# Editing a minibinder against a peptidyl-prolyl cis-trans isomerase

The binder covers a patch of a peptidyl-prolyl cis-trans isomerase made of an exposed helical face and the loops beside it. The helical face mixes aliphatic and polar side chains, while the loops offer nonpolar side chains and a stretch of glycine-rich backbone.

Target sequence: MYFKTTKGNFVLRLFGKEAPLHTINMVTLAKTGFYNGLIFHRVVPGFVVQGGDPRGDGWGTGGIVLPDELNTVQYKEGIVGMPLAGKDTGGCQFFITLSPQPRLDYKYTVFGEVNQGMSVIEKLEIGDSIIKTIVIE

Starting binder, 65 residues: MSRADIEFADRVADELTAELRRTMPNASDVEILLALYKKLEGFPFKSPRAFVRAANRVLRALWGQ

A model of the two together, with the target as the first chain:
């Protein structure tokens, strides 16, 4: 999945086997243009960048609530996980690790990885936006 | 999102909920989600938020959320 952002472009590879519901959800949201114009509302240096919130404040819900698809993939640098926030938050948000995060292992669904453009992700700041998403394959 | 977009999304969602209950009563969560999104792509939603609203309404009804 291809992301054009205000800091450059990156590519995610999604884990359709390990997290099929999360993969289907993100692909479908991307195809509809749901992510277009949404910001990275949380950037924590050395930890994660987080986006995909239609409110832009971390409390936005797409209203989608996905069952957890916990698996054995460990949080290295550049792993895509599902943030869990609030009782009614759905599956539209995502975070990307900036470094290995073993304290997240087996607690948050891993559903993808950065395939290309980790240097772009490292440059993201709060308020940077997703300009466009393109589903590849 | 306009009032008309909301009403359309809710109407589509209610129709698809009934259809999926009737045609896929024993399907897996993956099968339901794939079928739902494929069916929603066939409707002329005016915005991604309307599409997502319809999807959420169906899943809340089918998955008890």
């Amino acid at each position: 999945m291809y992301f054009k952002t205000t800091k450059g472009n990156f590519v995610l590879r999604l884990f359709g086997k390990e997290a099929p519901l999360h993969t289907i959800n993100m692909v479908t949201l991307a195809k509809t243009g749901f992510y277009n114009g949404l910001i990275f509302h949380r950037v924590v240096p050395g930890f994660v960048v987080q986006g995909g919130d239609p409110r832009g404040d971390g409390w936005g819900t797409g209203g989608i609530v996905l069952p957890d698809e916990l698996n054995t993939v460990q949080y290295k640098e550049g792993i895509v996980g599902m943030p869990l926030a609030g009782k009614d938050t759905g599956g539209c948000q995502f975070f990307i690790t900036l470094s290995p995060q073993p304290r997240l292992d087996y607690k948050y669904t891993v559903f993808g990885e950065v395939n290309q453009g980790m240097s772009v992700i490292e440059k993201l700041e709060i308020g940077d936006s997703i300009i466009k998403t393109i589903v590849i394959e | 999102m306009s009032r008309a977009d909301i009403e359309f999304a809710d109407r589509v969602a209610d129709e698809l909920t009934a259809e999926l209950r009737r045609t896929m009563p024993n399907a897996s969560d993956v099968e339901i989600l794939l079928a739902l999104y494929k069916k929603l792509e066939g409707f002329p939603f005016k915005s991604p938020r309307a599409f997502v609203r319809a999807a959420n309404r169906v899943l809340r009804a089918l998955w008890g959320q």

At the start, binder helix 2 lies along target P20, L21, I24, N25 and T28. Helix 3 runs from target T28, T32 and F34 to the loop spanning G62 to P67. All structures and outcomes here are predictions from a model, and none has been checked by experiment. Each variant is built on the working design, the best one so far.

## 1. E41Q and V52I

The edits are E to Q at position 41 in helix 2 and V to I at position 52 in helix 3. E41 has no persistent contact with the target, while V52 rests against target F34, G62 and I64.

The variant ranks worse, so the starting sequence remains the working design. The model cannot place the variant reliably. The larger isoleucine may crowd the target loops, but its effect cannot be separated from that of Q41.

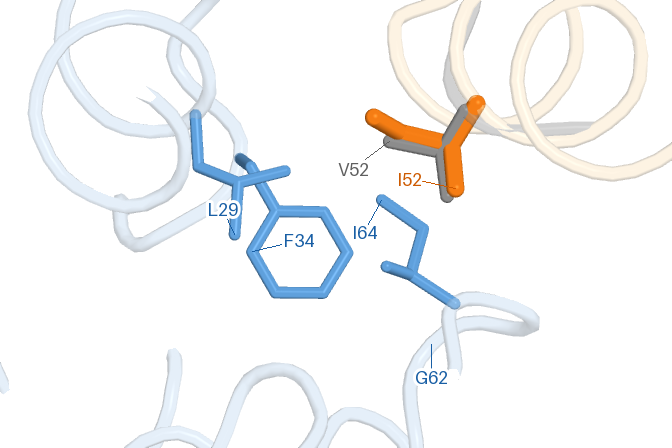
V to I at position 52 beside target L29, F34, G62 and I64, with the old side chain gray, the new one orange and target residues blue. Throughout, dashed lines are the polar contacts of just the one model drawn; the text goes by what most predictions agree on, which may be fewer bonds.

## 2. L34R

The edit is L to R at position 34 in helix 2, where the leucine touches target I24.

This variant is more likely to bind, by the model, and becomes the working design. R34 still touches I24. Elsewhere, binder R49 gains a salt bridge with target D57, and binder N56 loses contact with target G63. Arginine plausibly suits a partly exposed site, its carbon stem covering I24 while its charged tip reaches water.

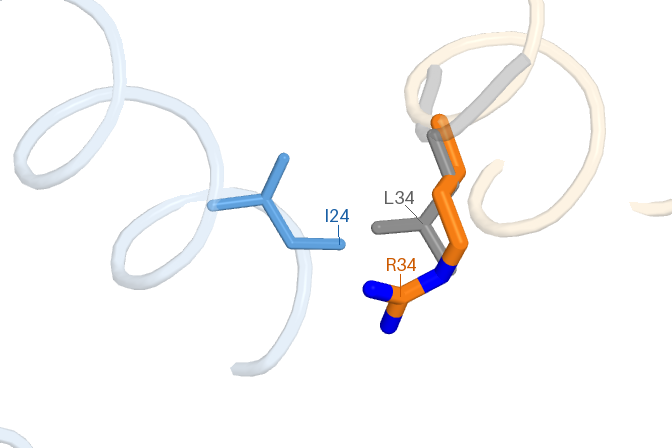
L to R at position 34, with target I24.

## 3. D29W and V30I

Neighbours in helix 2 change together: D to W at position 29 and V to I at position 30. D29 touches target L21, and V30 touches target P20 and L21.

The pair is predicted to destabilize the complex greatly and is dropped. No dependable binding arrangement emerges. Both edits add bulk, which this end of the helix may have no room for.

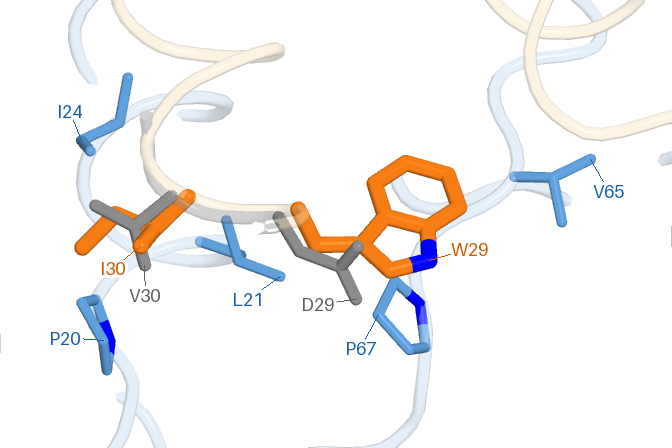
D to W at position 29 and V to I at position 30, with target P20, L21, I24, V65 and P67.

## 4. L33F and P48T

This variant combines L to F at position 33 with P to T at position 48. L33, in helix 2, lies against target L21 and I24. P48, early in helix 3, meets target T32, G33 and F34.

It ranks far worse, and neither edit is kept. Its placement on the target is uncertain. An aromatic ring may fit poorly where leucine sat, or threonine may be a poor substitute for proline's compact, rigid ring.

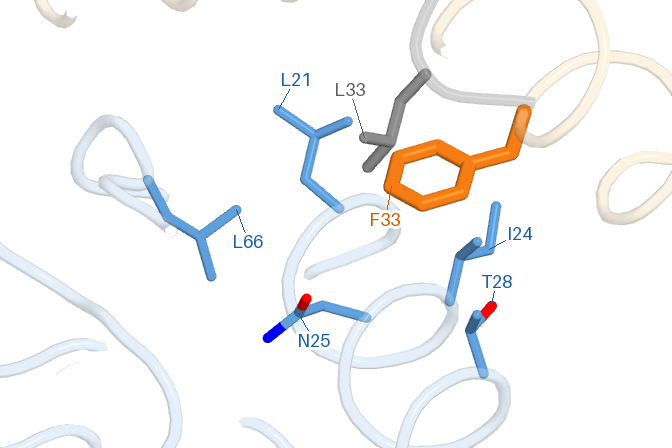
L to F at position 33, with target L21, I24, N25, T28 and L66.

## 5. D29N and N56S

The edits are D to N at position 29 and N to S at position 56. D29 contacts target L21, and N56, in helix 3, contacts target I64.

Together they are predicted to stabilize the complex greatly, and both enter the working design. N29 keeps the L21 contact. S56 fits against target G63 and I64 and hydrogen bonds to the G63 backbone, while the salt bridge from binder R49 to target D57 disappears. A short hydroxyl side chain may suit the close approach to this loop, and a neutral amide may sit beside leucine more easily than a charge does. Either edit could account for the gain.

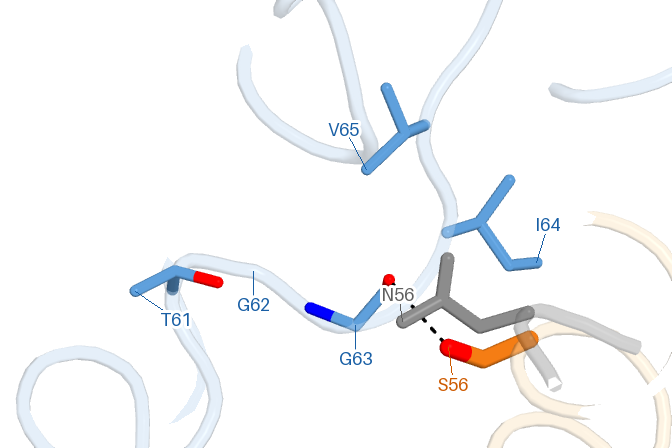
N to S at position 56, with the target loop from T61 to V65.

## 6. V52A

The edit is V to A at position 52, where valine touches target F34 and I64.

The variant ranks worse, and valine stays. A52 still reaches F34 but no longer I64, which suggests that valine's branches are needed to span these nonpolar side chains.

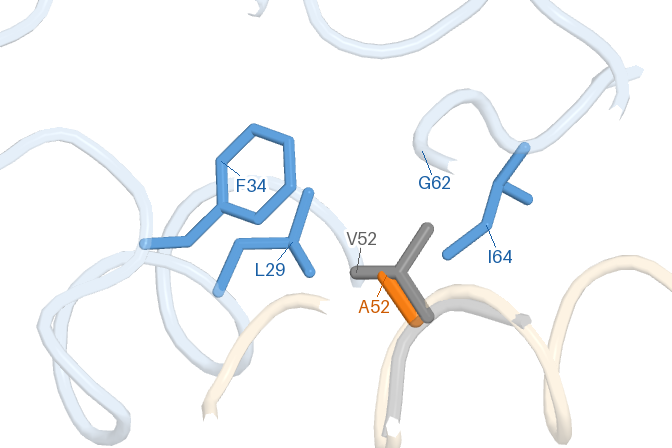
V to A at position 52, with target L29, F34, G62 and I64.

## 7. R34E

R to E at position 34 reverses the charge of a residue lying against target I24.

The ranking is essentially unchanged, and the working design keeps R34. E34 also touches I24. Binder Q65 gains contact with target V65, including a hydrogen bond to its backbone, while binder P48 loses target G33. The sign of the charge seems to matter little here, consistent with a partly exposed position.

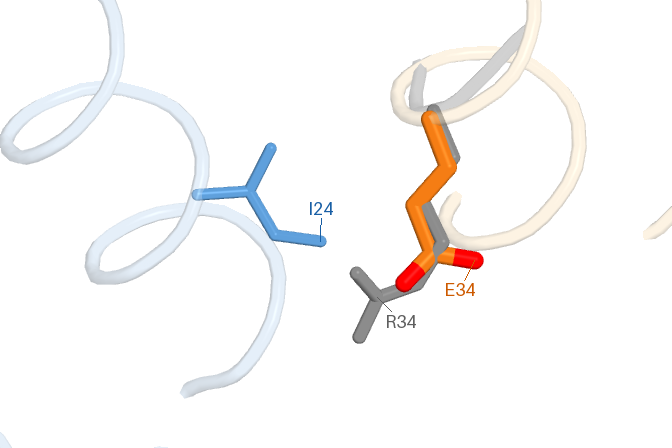
R to E at position 34, with target I24.

## 8. F43Y and S56N

The edits are F to Y at position 43 and S to N at position 56. F43 sits in a binder loop without lasting target contact. S56 touches target G63 and I64 and hydrogen bonds to the G63 backbone.

By the model, this variant is far less likely to bind, and it is set aside. Y43 also stays off the target. N56 touches G63 and I64 but lacks the hydrogen bond. That loss is a likely cause, although an effect of Y43 on the binder's fold cannot be excluded.

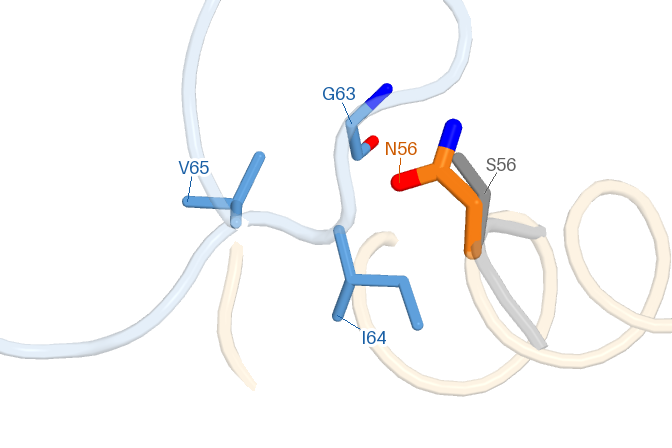
S to N at position 56, with target G63, I64 and V65.

## 9. W63P

The edit is W to P at position 63, late in helix 3, where tryptophan lies against target L21 and P67.

It ranks far worse, so W63 is retained. The model finds no convincing way to seat this binder. Proline removes a broad aromatic surface and lacks the backbone NH used in helical hydrogen bonding, so both packing and helix shape may suffer.

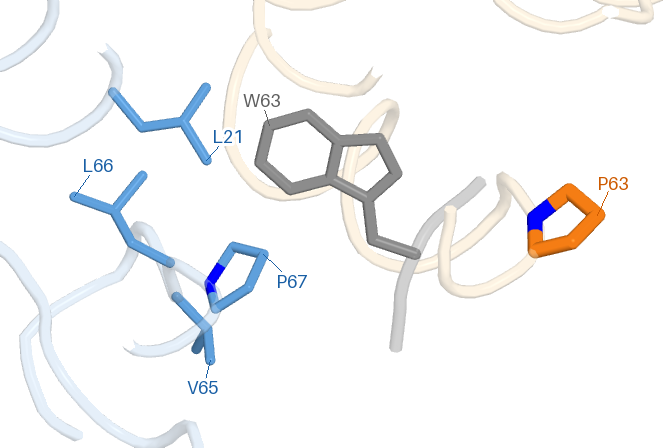
W to P at position 63, overlaid on the earlier design's pose, with target L21, V65, L66 and P67.

## 10. P48N and S56T

Helix 3 receives P to N at position 48 and S to T at position 56. P48 covers target T32, G33 and F34, while S56 touches target I64 and hydrogen bonds to the G63 backbone.

The edits are predicted to destabilize the complex severely, and both are discarded. The resulting geometry is too uncertain to read. Asparagine may lose proline's nonpolar fit, or threonine's extra methyl group may crowd the loop.

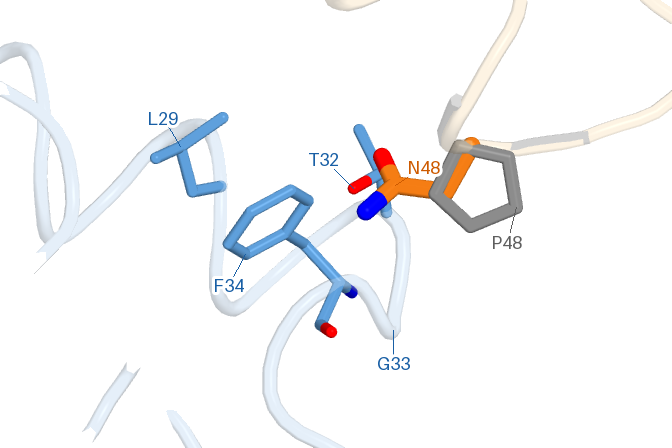
P to N at position 48, overlaid on the earlier design's pose, with target L29, T32, G33 and F34.

## 11. F51E

The edit is F to E at position 51 in helix 3. The phenylalanine ring rests on target T28 and T32.

The model makes this variant far less likely to bind, and F51 stays. No reliable complex is obtained. Threonines offer methyl groups as well as hydroxyls, so the edit probably trades useful nonpolar packing for a partly buried charge.

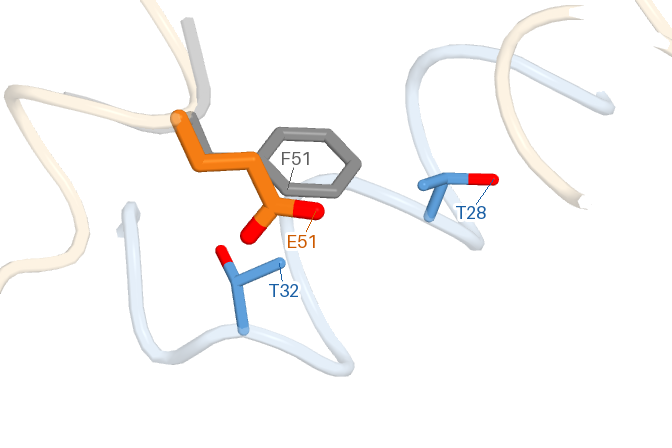
F to E at position 51, overlaid on the earlier design's pose, with target T28 and T32.

## 12. L59Y

L to Y at position 59 changes a helix 3 residue that only grazes target I64.

The variant ranks far worse and is not carried forward. Its position on the target is unresolved, and the faint original contact does not explain so large a drop. Tyrosine may be too big for this space or may disturb the binder's own packing.

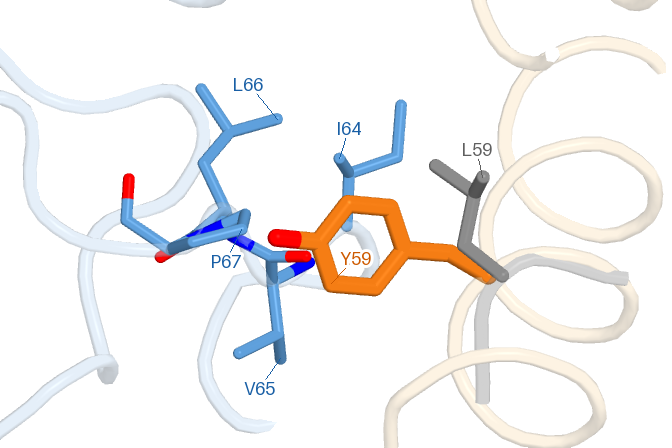
L to Y at position 59, overlaid on the earlier design's pose, with target I64, V65, L66 and P67.

## 13. N29W

The edit is N to W at position 29, where asparagine touches target L21.

It is predicted to destabilize the complex greatly, so N29 remains. As in variant 3, the model cannot settle on a placement. Here tryptophan is the only edit, which supports the idea that this site has little room for a large ring.

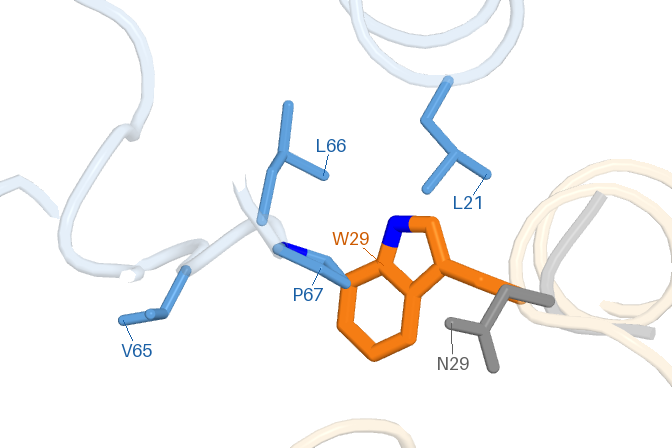
N to W at position 29, overlaid on the earlier design's pose, with target L21, V65, L66 and P67.

## 14. E41L

E to L at position 41 changes a helix 2 residue that now just brushes target T28.

The variant ranks better, and L41 joins the working design. Leucine makes a definite contact with T28, and binder Q65 gains a hydrogen bond to the backbone of target V65. The leucine probably extends the nonpolar cover that binder Y37 and F51 already give T28.

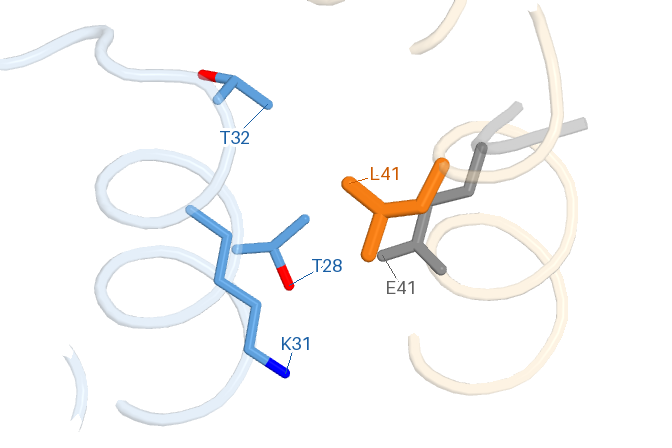
E to L at position 41, with target T28, K31 and T32.

## 15. L33D and R49Q

The edits are L to D at position 33 and R to Q at position 49. L33 lies against target L21 and I24, while R49, in helix 3, no longer has a consistent target partner.

This variant is far less likely to bind, by the model, and is dropped. It yields no trustworthy interface. A carboxylate facing aliphatic side chains is the more probable cause, though the edits are not tested separately.

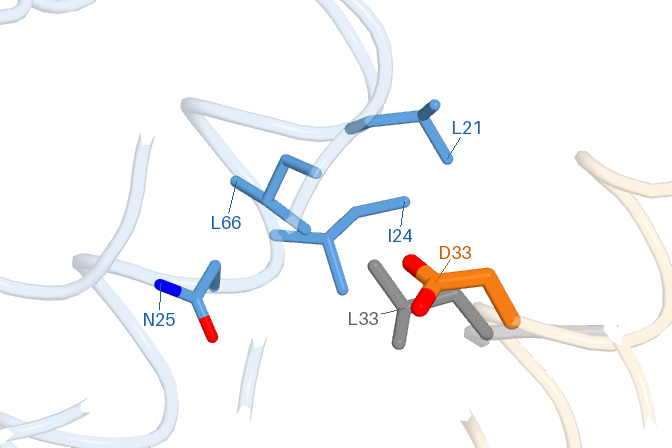
L to D at position 33, overlaid on the earlier design's pose, with target L21, I24, N25 and L66.

## 16. V30M and R53F

This variant pairs V to M at position 30 with R to F at position 53. V30 touches target P20 and L21, while R53, in helix 3, makes no sustained target contact.

It ranks far worse, leaving the working design unchanged. M30 keeps valine's partners and also reaches target I24, which binder L33 no longer touches. F53 stays off the target, and binder R49 gains a hydrogen bond to the backbone of target P54. Methionine may displace L33, or an exposed phenylalanine may be unfavorable in itself.

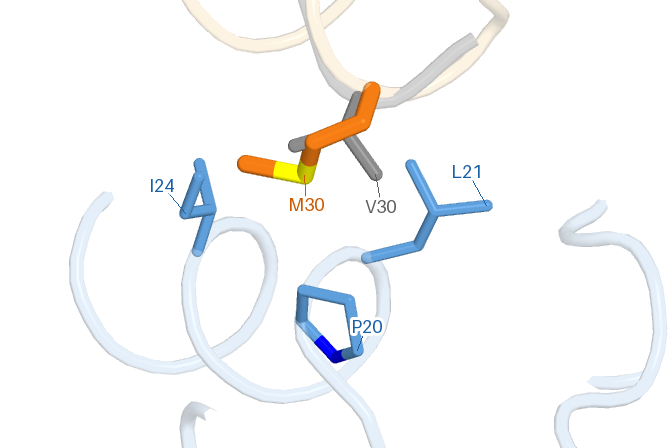
V to M at position 30, with target P20, L21 and I24.

## 17. V52I

V to I at position 52 is now made alone. Valine sits against target F34 and I64.

The edit is predicted to destabilize the complex, and V52 is kept. I52 retains those contacts and adds target L29, so lost contact is not the explanation. Since alanine also ranks worse, the site seems to select for size, with isoleucine perhaps too large to sit comfortably.

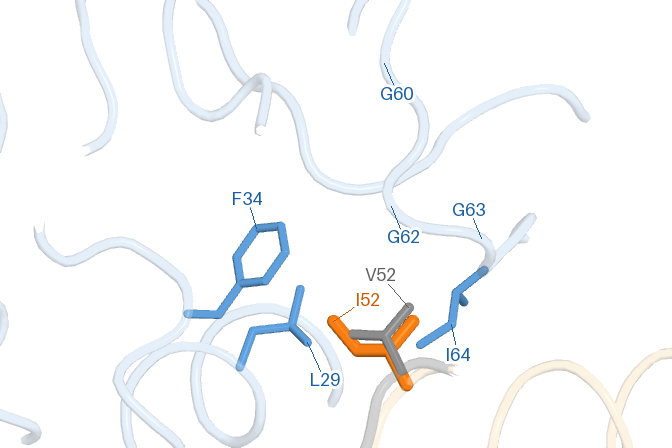
V to I at position 52, with target L29, F34, G62, G63 and I64.

## The final design

The best design overall is variant 14, which carries D29N, L34R, E41L and N56S. It ranks far better than the start, and its interface is predicted with confidence.

Final sequence: MSRADIEFADRVADELTAELRRTMPNASNVEILRALYKKLLGFPFKSPRAFVRAASRVLRALWGQ

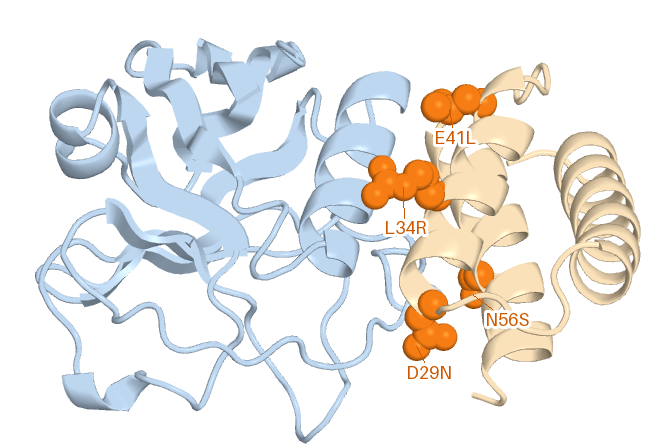
The whole final complex, with the target pale blue, the binder pale orange and side chains that differ from the start as orange spheres.

## What this target wants from a binder

Along the target's helical face, the predictions favor closely fitted nonpolar side chains: binder V30 and L33 over target P20, L21 and I24, binder L41 on target T28, and binder F51 across T28 and T32. Binder Y37, never edited, adds packing and a hydrogen bond to target N25. At binder position 34, a charged residue of either sign appears suitable. Position 29 accommodates asparagine, although its benefit is seen only together with S56.

Against the target's loops, the predictions favor binder P48 beside target G33 and F34, a valine at position 52 between target F34 and I64, and binder W63 at target P67. A small hydrogen-bonding serine at position 56 appears to suit the target's G63 backbone, though the evidence at positions 48 and 56 comes from paired edits.

The predictions argue against tryptophan at position 29, tyrosine at 59, glutamate at 51, proline at 63, and either shrinking or enlarging V52. With less certainty, they also disfavor larger residues at position 30 and aromatic or acidic ones at 33.